# Substitutions in a minibinder against a Cellulosilyticum DUF6673 protein

The target is a DUF6673 domain-containing protein from Cellulosilyticum, possibly a single domain of it.

Target sequence: MIKVNDVELNFDVMDAVQLENYEAALLKVKNTNPAKGLSASGRIKEQCNVVKTFFDEACGAGTAEALFGDSYNYRTHYEAFESFINMISEETKKEQKAMDERVAKYTLNRAQRRAK

Starting minibinder: PSEAERILREAERYLGERHPQAAEDVEELRRLVEDLGENPEIPESERASIVAQRYALIILNTLEKL

Co-folded model of the target and the binder:
Amino acid sequence: MIKVNDVELNFDVMDAVQLENYEAALLKVKNTNPAKGLSASGRIKEQCNVVKTFFDEACGAGTAEALFGDSYNYRTHYEAFESFINMISEETKKEQKAMDERVAKYTLNRAQRRAK
Amino acid sequence: PSEAERILREAERYLGERHPQAAEDVEELRRLVEDLGENPEIPESERASIVAQRYALIILNTLEKL
């Protein structure tokens, strides 16, 4: 279960469709080139819109509205984005550990079967 | 083909098209499918579950490096 700012997000790291959506959304963020000539407020709005689009694409329509409303506060958007990425990283670590234990059990049993 | 083998083929297609840097991870996934298939005590649904979990983790680890 992933929550950001007390909002439960529709995202499961083990769901293939949601992973594909997450990948596409993340690559958009990485590949976004800042527009030139923007005022300070314009740069803030642009960055907030990048985050809003990311959440709607990764977690579904309405996600950014639930998280931010009509806000364009740079800190809240940046912190929400980093919090989400960090939670995915932590969930990945948990799933990797569980996977290693599952696999180790079966590979050890295979070696023991062959020794018999 | 088994469900685990279908998942492996999807992983080979998807990661090969999008993330060629994951080629070694995909080969390790292939070996995992083979290793699990050699154990007759593992149900097909459990093999598929393990392979699906590993596939998702390969994607997640690949994306963390971007």

Every structure and outcome here comes from prediction, and no binding has been measured.

1. We begin with D35E, in the binder's second helix, and the prediction is essentially unchanged. The starting design has no reliable placement on the target, so there are no old contacts to compare. The longer E35 only grazes the target's T107 and R110, and the starting sequence remains our baseline.

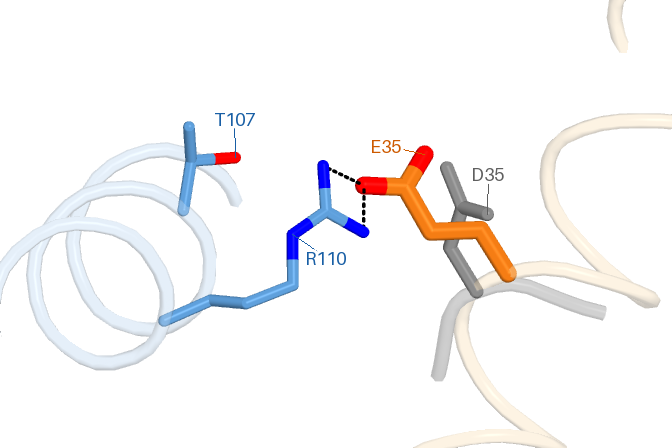
D35E near the target's T107 and R110, with the old side chain in gray, the new one in orange and target residues in blue. Only one of the repeated predictions is pictured each time, with dashes for its possible hydrogen bonds; the discussion ignores those that don't recur across predictions.

2. R54Q, in the third helix, is predicted to bind far better. Where the model could not place the binder with confidence, we now have Q54 hydrogen bonding to the target's Q96. A neutral amide can both donate and accept hydrogen bonds, and it may suit this spot better than a long, positive arginine. This variant becomes the baseline.

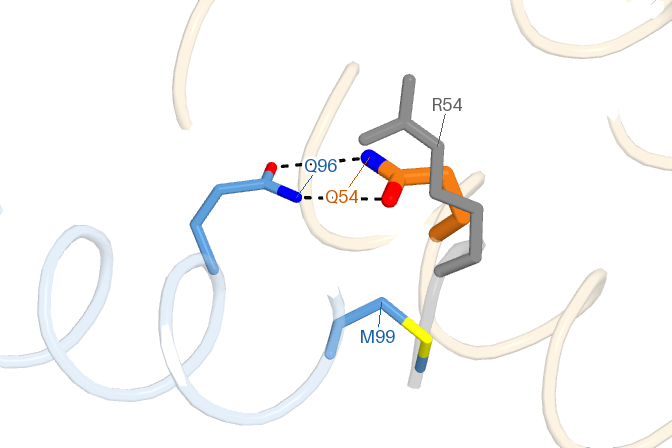
R54Q with the target's Q96 and M99.

3. D35E returns on the new baseline and comes out level in the prediction. D35 only brushes the target's T107, whereas E35 packs against it and reaches a salt bridge with R113. An exposed ion pair competes with water, which may explain why it adds so little. We keep D35.

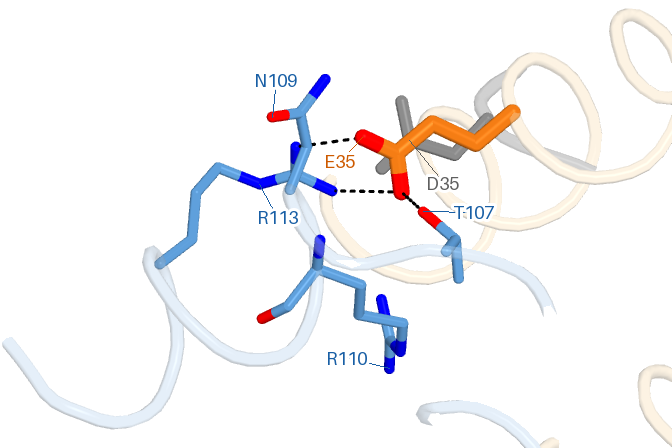
D35E with the target's T107, N109, R110 and R113.

4. With E38D, also in the second helix, predicted binding stays about the same. The shorter acid trades a salt bridge to the target's R110 for one to R114, which the binder's D35 now pairs with too. This arginine-rich stretch seems to offer interchangeable partners, and the baseline stands.

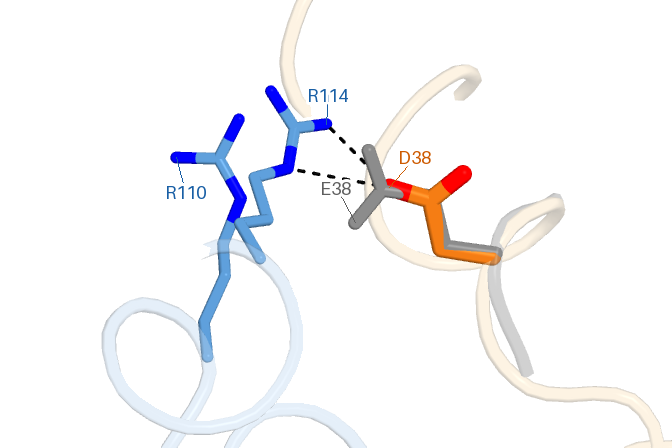
E38D with the target's R110 and R114.

5. L32M+L57E falls far behind in the prediction. In the baseline, L32 in the second helix rests on the target's V103, and L57 in the third lies against M14, T92, E95, Q96 and M99. The variant has no dependable pose. Putting an acid among methionines and next to E95 is the likelier culprit, though we cannot separate the substitutions. Both leucines stay.

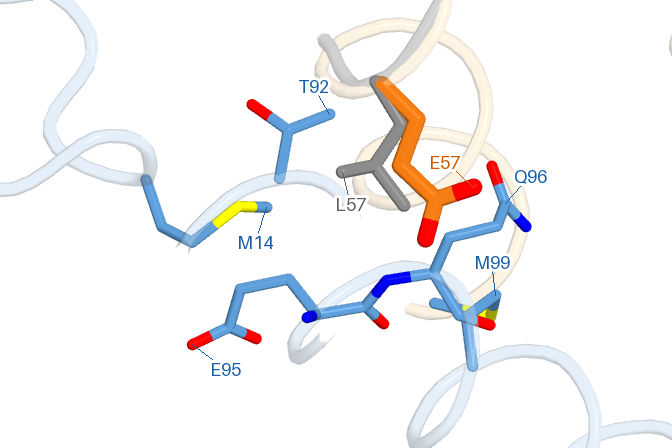
L57E, with the variant laid onto the earlier design's pose, beside the target's M14, T92, E95, Q96 and M99.

6. I59L+N61R, both in the third helix, is predicted to bind better. L59 keeps the isoleucine's contact with the target's L19 and also packs against E23. N61 only skims T92 and Q96, while the longer R61 hydrogen bonds to Q96. Either change could be responsible, and we carry both into the baseline.

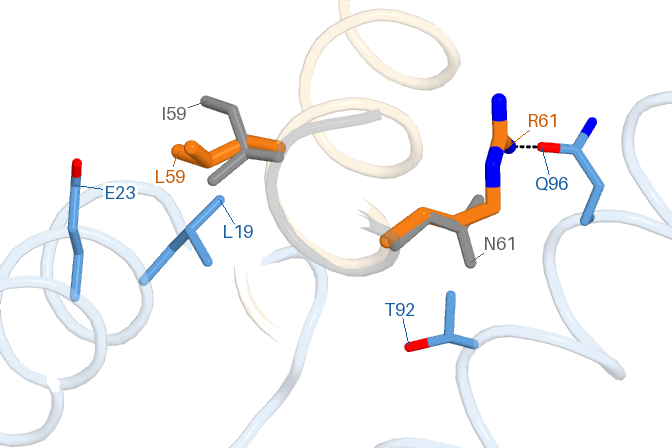
I59L+N61R with the target's L19, E23, T92 and Q96.

7. For L36W+L66D, the prediction hardly moves. Position 36, in the second helix, just grazes the target's Y106 as either leucine or tryptophan. At the binder's tail, L66 packs on the target's L27 and K30 and makes a backbone hydrogen bond to K30, while D66 retains only a faint touch of K30. Those tail contacts may be dispensable, unless the substitutions offset each other. Neither is adopted.

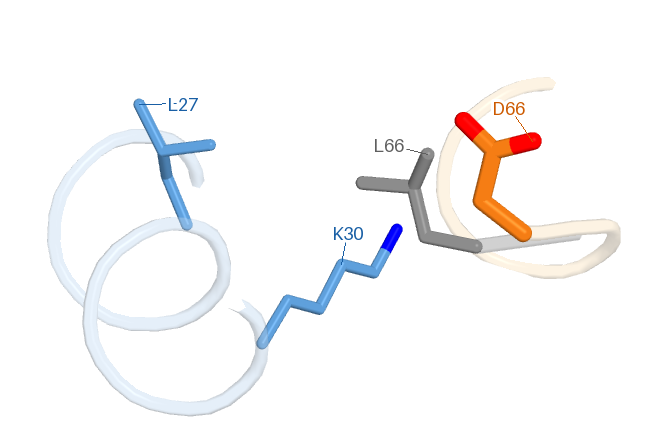
L66D with the target's L27 and K30.

8. E46Q+L63I, in the third helix, is predicted to bind much worse. E46 forms a salt bridge with the target's R102, and both hydrogen bonds to and packs on Y106; neutral Q46 has only a hydrogen bond to R102. I63 still meets the target's Y22 and E23, but the surroundings shift. The binder's L59 loses E23 and its L60 loses Y22, while its Y14 and H19 settle against the target's E20 and E23, and its E10 comes close to the like-charged E20. Lost charge, a branched side chain that fits differently, or both may be to blame. The baseline holds.

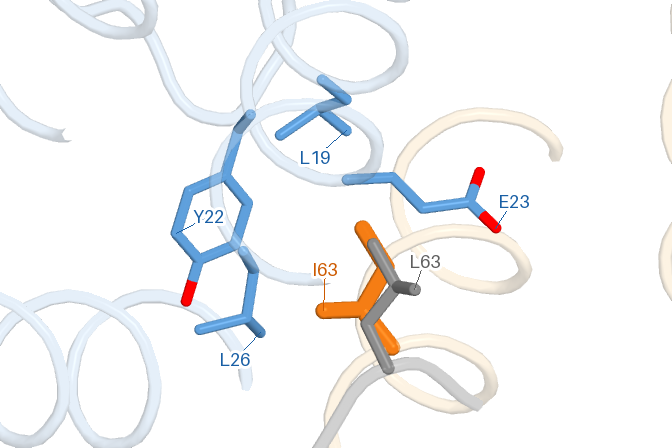
L63I with the target's L19, Y22, E23 and L26.

9. The prediction puts L60F, in the third helix, far behind. L60 nestles among the target's V13, L19, Y22 and T92. The phenylalanine keeps L19, Y22 and T92 but exchanges V13 for I88, and the neighboring binder residue L59 loses its packing on E23. The rigid ring is probably too bulky for this hollow, so we keep leucine.

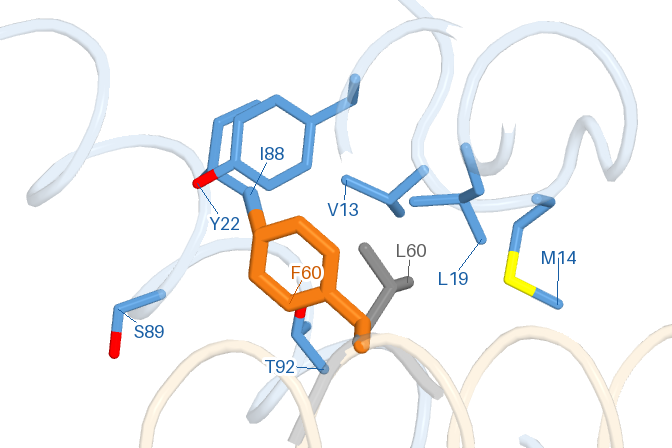
L60F with the target's V13, M14, L19, Y22, I88, S89 and T92.

10. I42F, in the loop before the third helix, is predicted to bind worse. Both side chains pack on the target's Y106, but in the variant the binder's E46 loses its hydrogen bond and packing with that tyrosine, and D35 comes away from the target's R110. The larger ring may crowd its neighbors out of place. I42 stays.

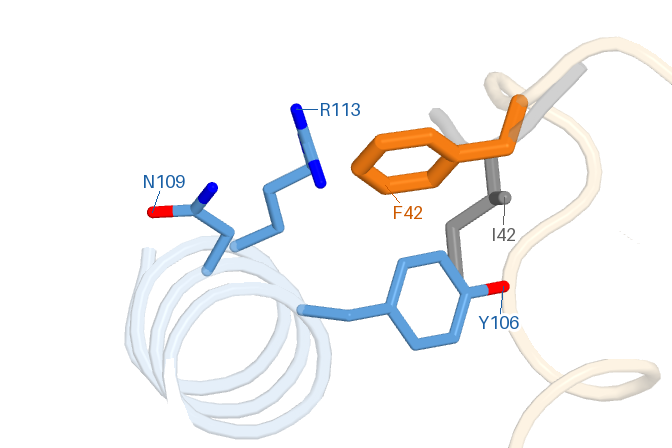
I42F with the target's Y106, N109 and R113.

11. S49G, in the third helix, comes out behind in the prediction. The serine hydrogen bonds to the target's R102, and glycine has no lasting contact with the target. Glycine also tends to loosen helices, so the cost could lie in the lost bond or in the binder's own fold. We retain the serine.

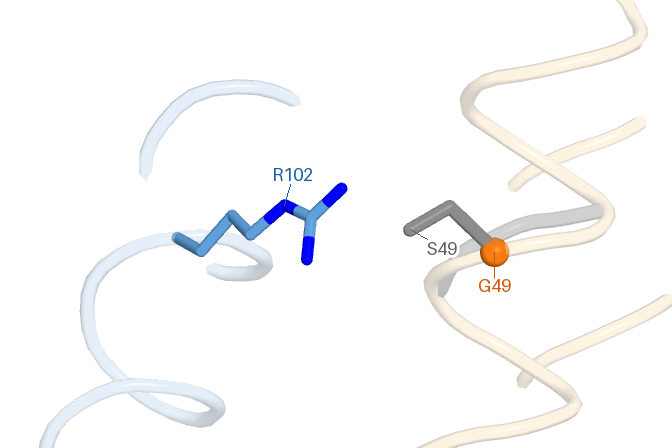
S49G with the target's R102.

12. With H19Y, in the loop after the first helix, the binder is predicted to bind better. Histidine already hydrogen bonds to the target's E23; tyrosine keeps such a bond and also packs against that glutamate. The larger ring plausibly gives a closer fit, and Y19 joins the baseline.

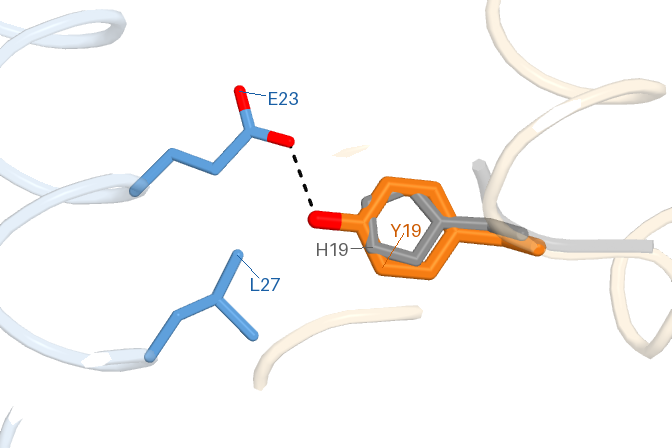
H19Y with the target's E23 and L27.

13. Y55A+E64S, in the third helix, comes out ahead in the prediction. Position 55 has no persistent target contact before or after. E64 hydrogen bonds to and packs on the target's S89, which S64 scarcely reaches. Meanwhile the binder's L57 gains packing on the target's M99 and gives up M14. These contacts do not readily explain the gain, though smaller side chains might let the helix settle differently. Both substitutions enter the baseline.

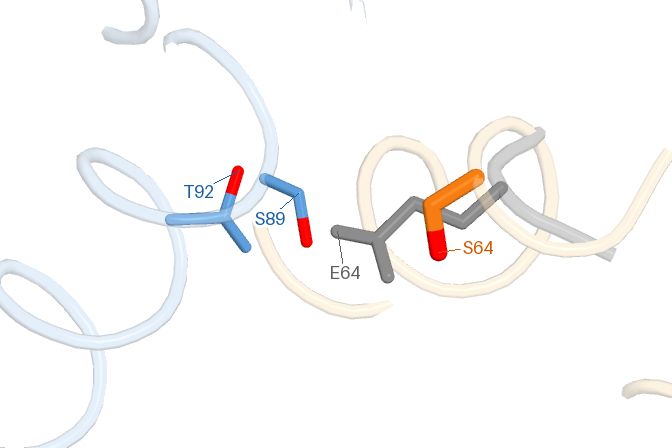
E64S with the target's S89 and T92.

14. I42A makes no real difference to predicted binding. Even alanine still packs on the target's Y106 from this loop. Set beside the phenylalanine variant, this suggests that position 42 tolerates shrinking more readily than growing. The baseline keeps its isoleucine.

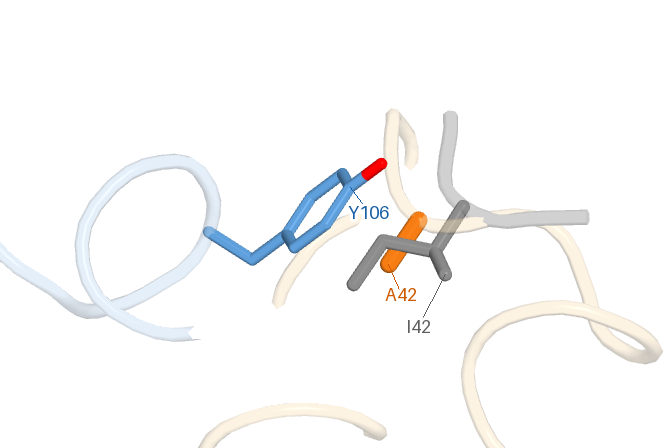
I42A with the target's Y106.

15. Y19K is predicted to bind far worse. The loop tyrosine's hydrogen bond to the target's E23 gives way to a salt bridge, which looks attractive on paper. But lysine is flexible and costly to strip of water. Both histidine and tyrosine offer a rigid ring with a polar group, and that may matter more here than opposite charge. Y19 remains.

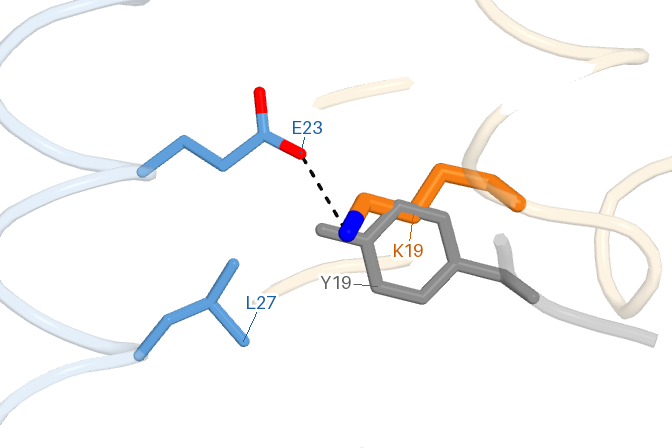
Y19K with the target's E23 and L27.

16. In the prediction, L36F+L63K trails the baseline by a wide margin. L36 packs on the target's Y106, and L63 on Y22, E23 and L26; with both replaced, the model no longer places the binder reliably. Since a large ring at 36 was tolerated in an earlier pair, we suspect the charged lysine on a largely nonpolar patch, although no variant tests it alone. Neither substitution is kept.

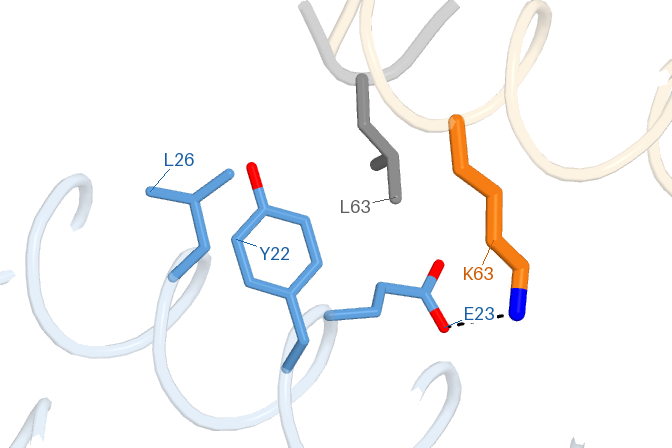
L63K with the target's Y22, E23 and L26.

17. Y14H, in the first helix, leaves the prediction about where it was. Histidine preserves the tyrosine's hydrogen bond to the target's E23 but not its packing. Elsewhere, the binder's R18 gains a salt bridge to E23 and its L36 loses contact with the target's Y106. These changes may simply balance, and we stay with Y14.

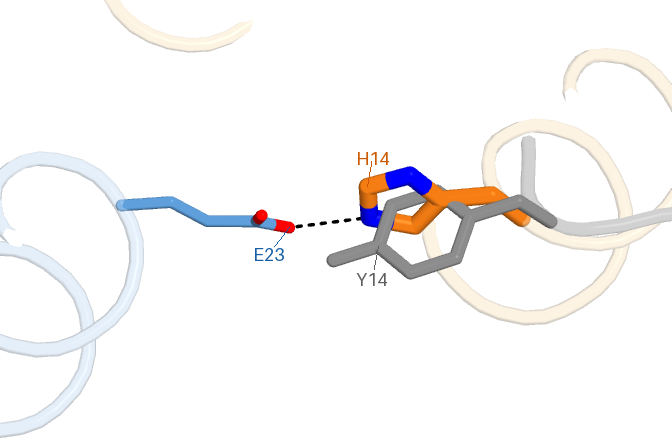
Y14H with the target's E23.

18. E38I is predicted to bind about as well as the baseline. Here E38, in the second helix, holds the target's R113 through a backbone hydrogen bond; I38 makes one to R110 instead and packs against it. With glutamate, aspartate and isoleucine all faring alike, the side chain seems to matter little. The baseline is unchanged.

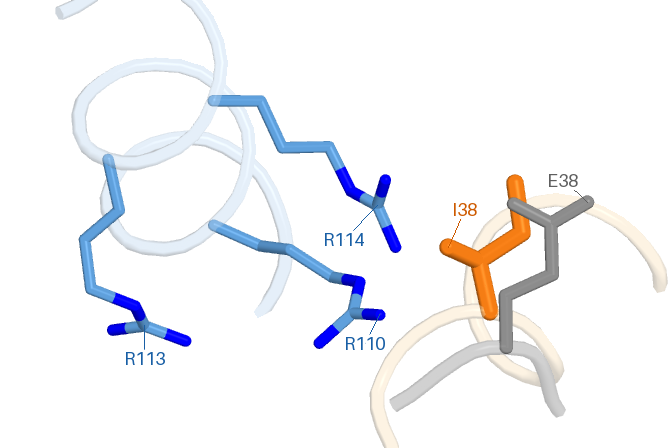
E38I with the target's R110, R113 and R114.

19. E46M, in the third helix, comes out behind in the prediction. Methionine still packs on the target's Y106 but loses the glutamate's hydrogen bond to it and the salt bridge to R102. The binder's S49 also lets go of R102, and L36 of Y106. Together with the earlier variant containing Q46, this suggests that the carboxylate organizes this patch. We keep E46.

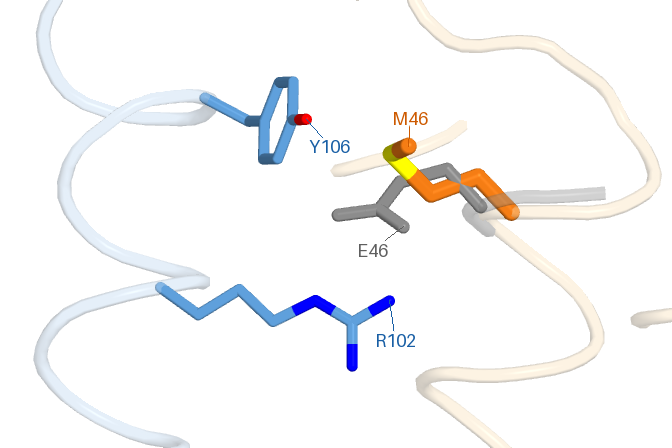
E46M with the target's R102 and Y106.

The best design overall is variant 13, which carries H19Y+R54Q+Y55A+I59L+N61R+E64S. It is predicted to bind far better than the start, and its interface is modelled with confidence.

Final sequence: PSEAERILREAERYLGERYPQAAEDVEELRRLVEDLGENPEIPESERASIVAQQAALILLRTLSKL

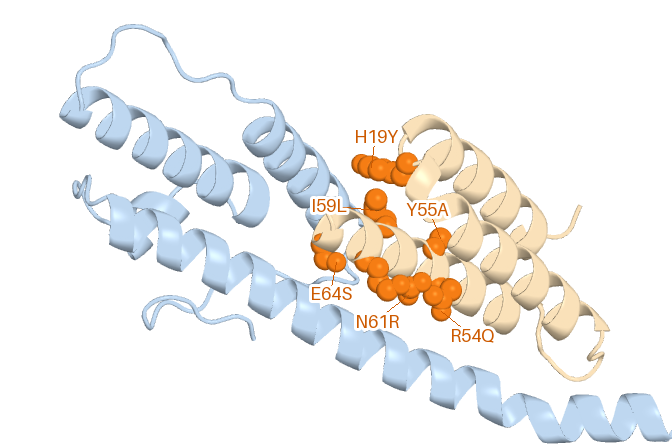
The final complex, with the target in pale blue, the binder in pale orange and the side chains that differ from the start as orange spheres.

So what does this target want? The predictions favor an interface carried by the binder's third helix, with a row of aliphatic side chains: I50 on the target's M99, R102 and Y106; L57 on E95, Q96 and M99; L59 on L19 and E23; L60 among V13, L19, Y22 and T92; and L63 on Y22, E23 and L26. From the side, the binder's L32 covers the target's V103, while L36 and I42 meet Y106.

Around that row, they favor well-placed polar groups. The target's R102 is served by an acid at binder position 46 and hydrogen bonds from S49 and Q53. Its Q96 is met by R61 and by the neutral Q54, the one substitution that yields a confident pose from the starting design. Its E23 is suited by hydrogen-bonding rings at binder positions 14 and 19, preferably tyrosine at 19. Small residues at 55 and 64 are favored as a pair, while 35 and 38, and possibly 66, look permissive.

The predictions argue against phenylalanine at binder positions 42 and 60, glycine at 49, lysine at 19 and removing the acid at 46. Charged residues at 57 and 63 also look risky, though each was tried only alongside another substitution. And a new salt bridge is not enough by itself to improve predicted binding here.